The target was a nitroreductase family deazaflavin-dependent oxidoreductase from Actinomycetes.

Target sequence: MATPPPRARVDGYPSRRKRSTSRRTVLVVTHSRTSGDDFVVVASKGGADQDPDWFKNLQADPGAGVQVGTRRFTARARVASSTEREALWPQMARIFPLYDEYAQKTDRVIPIVLLTPQD

Starting nanobody, numbered sequentially along the chain: QVQLVETGGGLVQAGGSLRLSCAASGRTSGIPIMAWFRQAPGTEREFVALITWGGFTFYADSVKGRFVISRDNDKNMAYLQMNSLKSEDTAIYYCGATRDQAVLIDNLEDDIMYWGQGTQVTVSS

Predicted structure:
Amino acid sequence: MATPPPRARVDGYPSRRKRSTSRRTVLVVTHSRTSGDDFVVVASKGGADQDPDWFKNLQADPGAGVQVGTRRFTARARVASSTEREALWPQMARIFPLYDEYAQKTDRVIPIVLLTPQD
Amino acid sequence: QVQLVETGGGLVQAGGSLRLSCAASGRTSGIPIMAWFRQAPGTEREFVALITWGGFTFYADSVKGRFVISRDNDKNMAYLQMNSLKSEDTAIYYCGATRDQAVLIDNLEDDIMYWGQGTQVTVSS
């Protein structure tokens, strides 16, 4: 009978010091919309009560490589303001209606992240 | 509310091929990302490959060019075709899925919402 997958890091210290590019991590985005030059991403995690770890990591270190479809580019992440979120949420829910269901499943205010390409 | 079941593991000689399957059941509407991970004894689980609902893929460098991930959205299946197998590919392979619309590769494991129980792949020389 298979045991549950381990969730703990072995030594807790991954090494990333030999990167030769400006990209630190790669964010793979399945659905996005542009707003001006920015790509818009919803940190929904299916309506979970906690923010996804990718969101927390981008708040701490906002630079990332990004893949949207076949495109790859470097971007800088920021959290949409409440005014921006109010405007963007209906646009994102039009392309993916489950966002409204996810918002109803949790008291968390699901964030919207703006990715600005850094070419 | 999603159950994932992997099949297709087994013993194979180096240079051989295997195809793993992952069946999703339950509330499977529009799962945006399905992924494969693997773990050898005494090591951290590592990312292998992911595929989006739209069919776009991302691979770990160690398997690129040898492994092909695919999915059948109508059947709620993901597949991992593993070619040119090496002894270092020996591991338990896990299917994972998330309802998130985005993932960071370096932290994907922590954002996986649903896990299978794993299937053993053993590559002998």

All structures and binding changes here were predicted by a computational model, not measured.

## Isoleucine 33 to valine

The first swap changed the binder's isoleucine 33 to valine, shortening a CDR1 side chain that rested on target Thr30. The variant was expected to be a weaker binder, so the starting design remained the parent. Valine hardly reached Thr30 and the nanobody shifted, suggesting that the extra carbon had helped seat it.

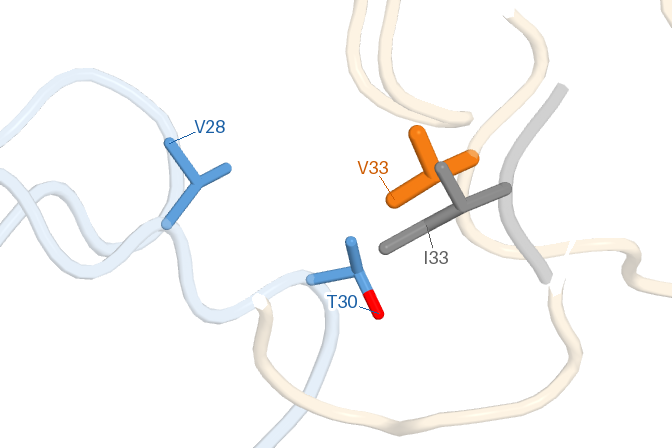
Isoleucine 33 to valine beside target Val28 and Thr30, with the old side chain gray, the new one orange and target residues blue. Throughout, dashed lines are the polar contacts of just the one model drawn; the text goes by what most predictions agree on, which may be fewer bonds.

## Aspartate 100 to asparagine

In CDR3, the binder's Asp100 touched target Lys45 and Pro52 and hydrogen-bonded to Trp54 and the Lys45 backbone. Changing it to asparagine was predicted to be tolerated, with no gain, and the parent stayed. Asparagine kept only the packing against Lys45, so those hydrogen bonds apparently mattered little in this parent.

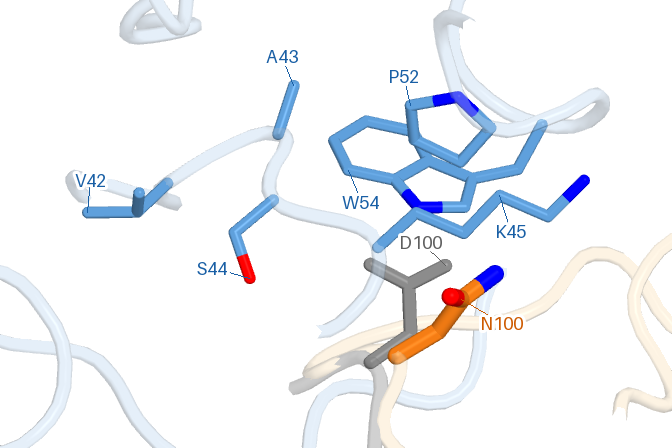
Aspartate 100 to asparagine, with target Lys45, Pro52 and Trp54.

## Aspartate 100 to glycine

Swapping aspartate 100 to glycine removed the same side chain from its place beside target Lys45, Pro52 and Trp54. This was predicted to neither strengthen nor weaken binding, and was not kept. Glycine only grazed Lys45, but the nanobody moved and its Glu109 formed a salt bridge with target Arg7, perhaps offsetting the loss.

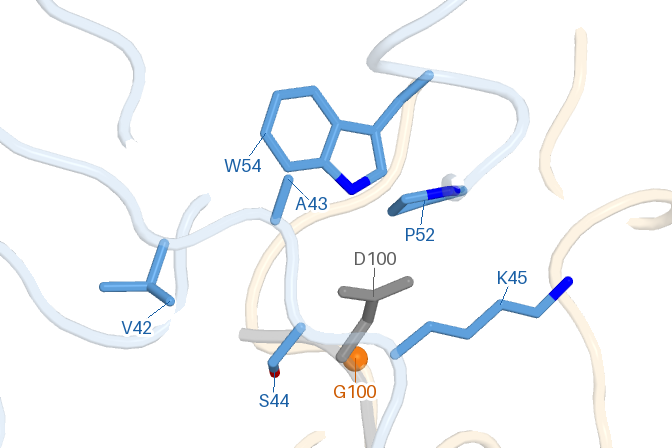
Aspartate 100 to glycine, with target Lys45, Pro52 and Trp54.

## Alanine 102 to glutamate

The binder's Ala102, in CDR3, sat against target Leu27, Val29 and Trp54, with a backbone hydrogen bond to that tryptophan. Replacing it with glutamate was predicted to be damaging, and the swap was dropped. Glutamate made hydrogen bonds to target Tyr99 and the Val42 backbone, but the pose changed and packing was lost elsewhere. A long, charged side chain probably fitted this hydrophobic spot poorly.

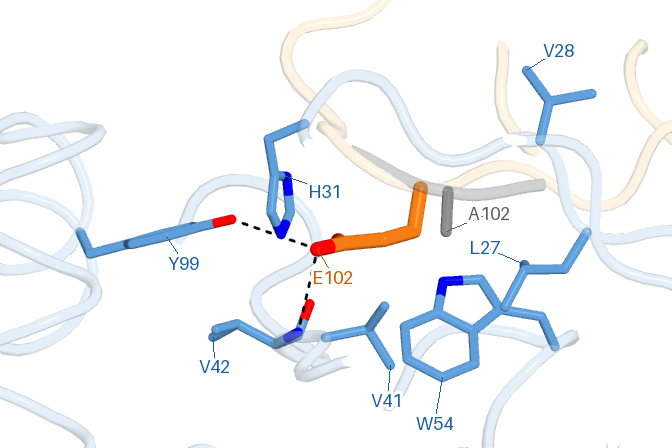
Alanine 102 to glutamate, among target Leu27, Val42, Trp54 and Tyr99.

## Asparagine 107 to histidine

Further along CDR3, asparagine 107 to histidine replaced a residue that hydrogen-bonded to target Asn57. The swap was predicted to strengthen binding, and this variant became the parent. Histidine packed against Asn57 while hydrogen-bonding to target Asp53. Its ring offered both a flat face and polar nitrogens, which likely let it engage the two neighbors at once.

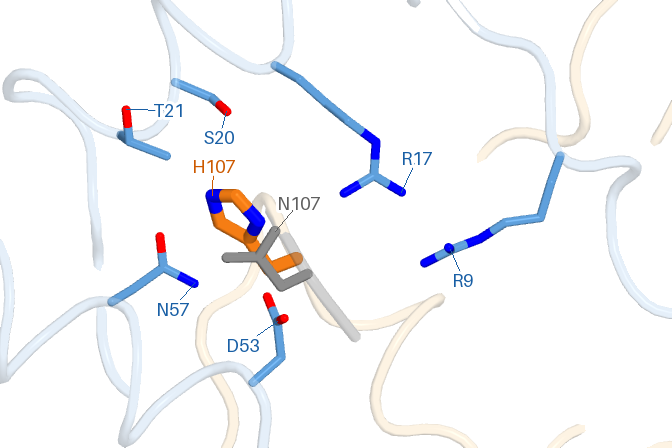
Asparagine 107 to histidine, near target Asp53 and Asn57.

## Glutamine 101 to glutamate

The binder's Gln101, in CDR3, held target Thr30 through backbone hydrogen bonds, touched His31 and Phe96, and both packed against and hydrogen-bonded to Tyr99. Changing it to glutamate was predicted to be advantageous, and the swap joined His107 in the parent.

In a shifted pose, glutamate kept bonds to Thr30 and Tyr99 and added others to the side chain and backbone of target Ser44. A carboxylate is a strong hydrogen-bond acceptor, which probably suited this cluster of donors. Next door, the binder's Asp100 gained a salt bridge with target Lys45.

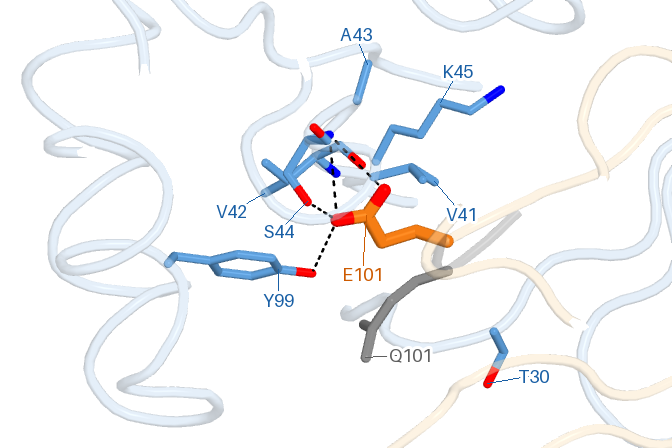
Glutamine 101 to glutamate, with target Thr30, Ser44, Lys45 and Tyr99.

## Threonine 52 to lysine

In CDR2, threonine 52 to lysine lengthened a residue that lay against target Thr30. Expected to be a weaker binder, the variant was set aside. Lysine touched target Leu27 and Val29 and hydrogen-bonded to the Val28 backbone, so the contacts alone did not explain the result. Placing a charge against hydrophobic residues may have carried a cost.

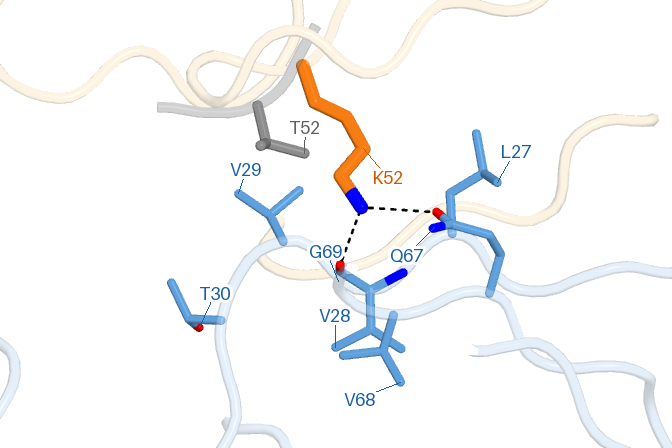
Threonine 52 to lysine, alongside target Leu27 through Thr30.

## Threonine 98 to proline

Near the start of CDR3, the binder's Thr98 only brushed target Lys45. A swap to proline was predicted to weaken binding greatly and was discarded. No reliable pose emerged, leaving no contacts to interpret. Proline restricts the backbone and lacks an amide hydrogen, so it may have distorted the base of the loop.

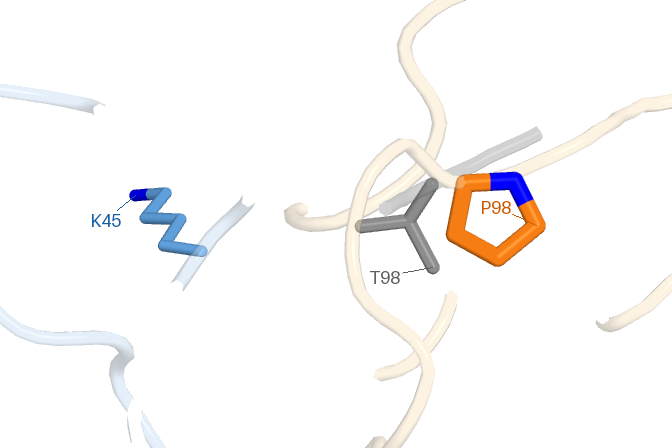
Threonine 98 to proline, near target Lys45.

## Glutamate 101 to valine

The binder's Glu101 hydrogen-bonded to target Ser44 and Tyr99 and paired with the Thr30 backbone. With valine there, the variant was expected to be a far weaker binder, and glutamate stayed. Valine preserved the backbone pairing and some packing but could not make the side-chain bonds, and the bridge from binder Asp100 to target Lys45 disappeared. This polar network appeared to be much of the position's value.

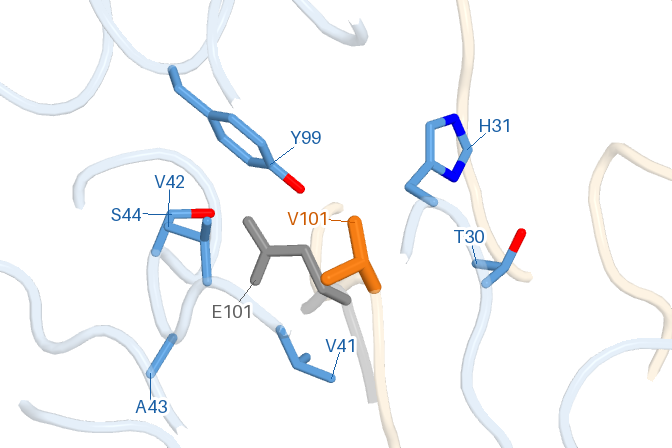
Glutamate 101 to valine, with target Thr30, His31, Ser44 and Tyr99.

## Threonine 98 to histidine

Threonine 98 to histidine put a ring where the binder had only skimmed target Lys45. This was predicted to be severely damaging, and the parent was unchanged. Histidine found no stable contact, while the binder's Asp100 and Asp111 both lost their salt bridges to Lys45. Taken with the proline variant, this suggested that threonine supported the loop shape that positioned those aspartates.

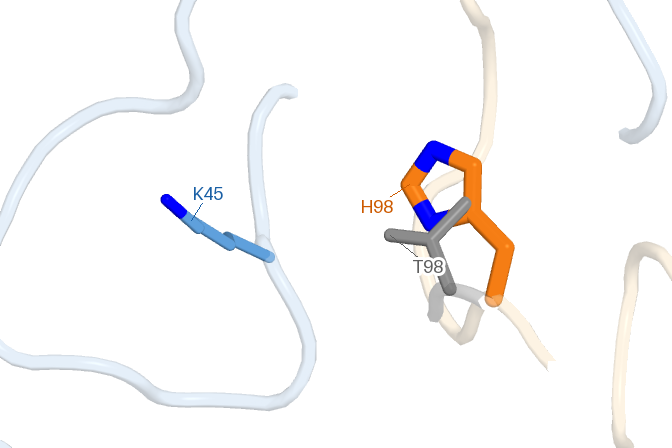
Threonine 98 to histidine, near target Lys45.

## Alanine 102 to glycine

Changing the binder's alanine 102 to glycine removed the methyl group beside target Leu27, Val29 and Trp54. Binding was predicted to weaken sharply, so alanine was retained. The backbone hydrogen bond to Trp54 survived, but the residue's packing vanished. An unfilled hydrophobic gap and a floppier loop were both plausible causes.

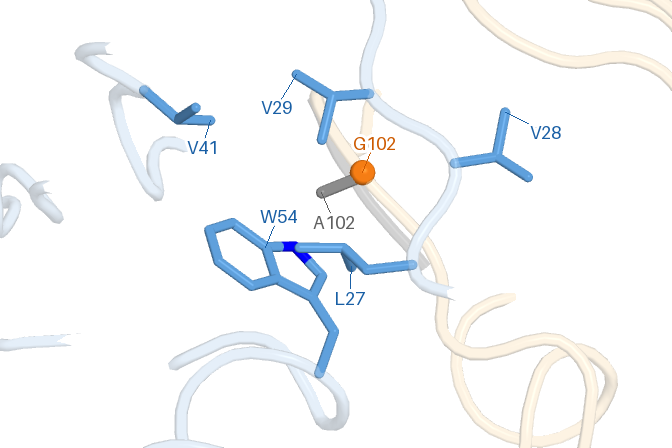
Alanine 102 to glycine, with target Leu27, Val29 and Trp54.

## Alanine 102 to tryptophan

Alanine 102 to tryptophan placed the largest side chain at that same contact with target Leu27, Val29 and Trp54. The variant was expected to be a much weaker binder and was not carried forward. It could not be placed on the target with confidence. With glutamate and glycine also disfavored, the site seemed to need a methyl group and have room for little more.

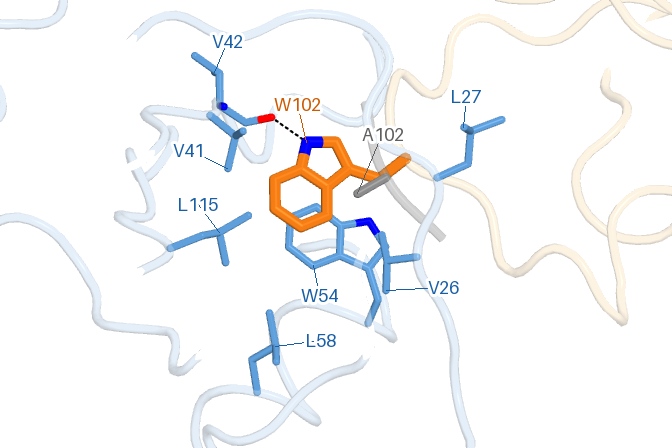
Alanine 102 to tryptophan, among target Leu27, Val41, Trp54 and Leu58.

## Phenylalanine 56 to valine

The binder's Phe56, in CDR2, leaned on target Gly69 and Thr70. Swapping it to valine gave what was expected to be a stronger binder, which became the parent. Valine touched only Gly69, but the nanobody resettled: its Pro32 met target Val29, and its Thr52 and Phe58 met target Leu27. Removing the bulky ring may have let these residues close in on a hydrophobic surface.

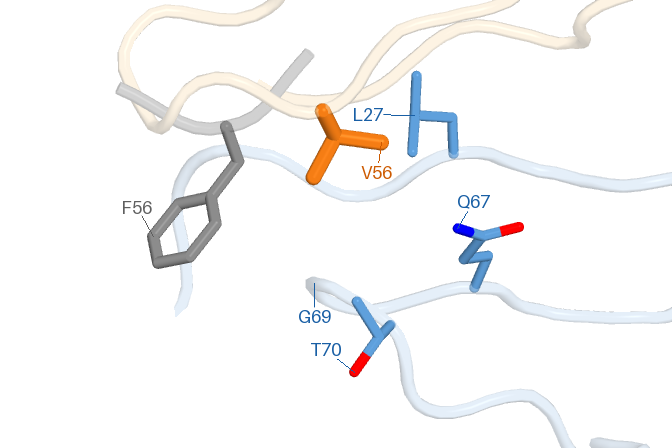
Phenylalanine 56 to valine, with target Leu27, Gln67, Gly69 and Thr70.

## Valine 103 to proline

In this parent, Val103 in CDR3 packed against target Leu27 and paired with its backbone. A change to proline was predicted to be highly damaging and was dropped. A backbone hydrogen bond remained, but the packing was lost, the pose moved, and binder Asp100 no longer bridged to target Lys45. Proline's ring probably fitted badly in a segment running alongside a target strand.

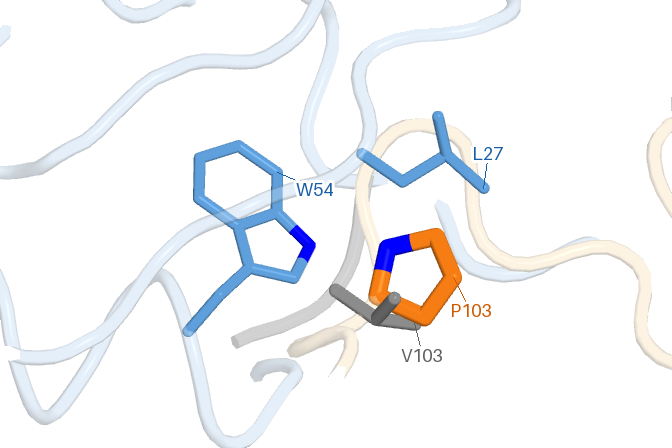
Valine 103 to proline, beside target Leu27 and Trp54.

## Aspartate 100 to glycine, revisited

The binder's Asp100 now formed a salt bridge with target Lys45 and a hydrogen bond with Trp54, packing against both. In this setting, swapping it to glycine was predicted to weaken binding, and aspartate stayed. Glycine made only glancing contact with target Thr30 and Lys45, and the nanobody shifted. The same swap had been tolerated before that salt bridge appeared, so the aspartate had likely become more valuable as its surroundings changed.

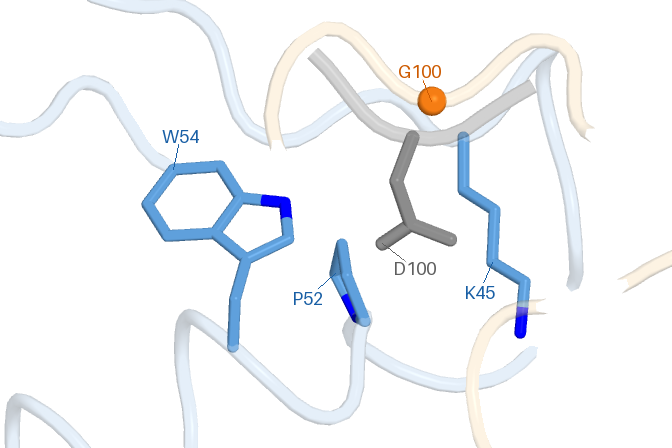
Aspartate 100 to glycine, near target Lys45, Pro52 and Trp54.

## Proline 32 to tryptophan

In CDR1, proline 32 to tryptophan enlarged a residue resting on target Val29. The swap was predicted to be tolerated without benefit, and the parent stood. Tryptophan lay against target Thr30, His31 and Phe96 in an altered pose, apparently trading one patch for another of similar worth.

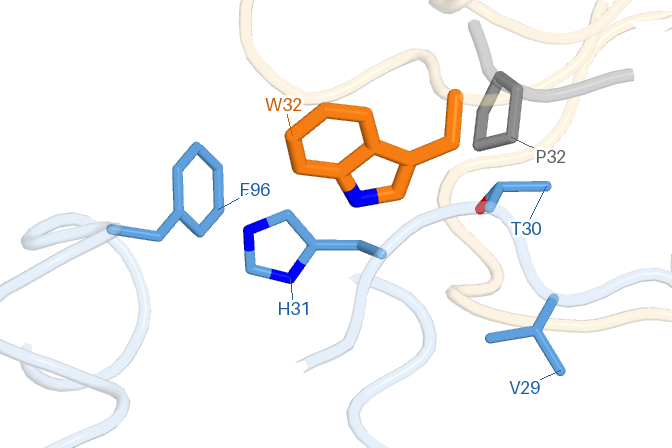
Proline 32 to tryptophan, with target Val29, Thr30, His31 and Phe96.

## What this target wants

The best design combined asparagine 107 to histidine, glutamine 101 to glutamate and phenylalanine 56 to valine. It had a confidently modelled interface and was expected to be a far stronger binder than the starting nanobody.

Final sequence: QVQLVETGGGLVQAGGSLRLSCAASGRTSGIPIMAWFRQAPGTEREFVALITWGGVTFYADSVKGRFVISRDNDKNMAYLQMNSLKSEDTAIYYCGATRDEAVLIDHLEDDIMYWGQGTQVTVSS

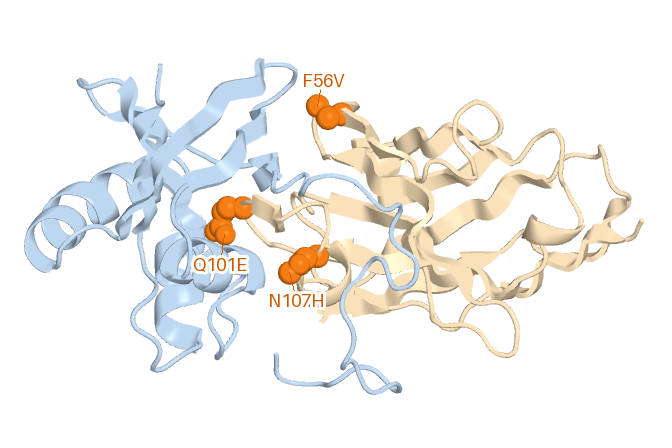
The final complex, with the target pale blue, the binder pale orange and the side chains that differ from the start as orange spheres.

The predictions favored an interface carried by CDR3, with the backbones of binder Glu101, Val103 and Ile105 paired along the target from Thr25 to Thr30. Within that loop, they preferred a carboxylate at 101 for target Ser44 and Tyr99, a small hydrophobic alanine at 102 against Trp54, and histidine at 107 for Asp53. In the final pose, the binder's aspartates at 100 and 111 both held target Lys45.

Outside CDR3, the predictions favored modest, uncharged side chains: isoleucine at 33, threonine at 52 and valine at 56. They argued against valine at 33 or 101, lysine at 52, proline or histidine at 98, proline at 103, and shrinking or enlarging Ala102. They also favored keeping Asp100 once its salt bridge had formed.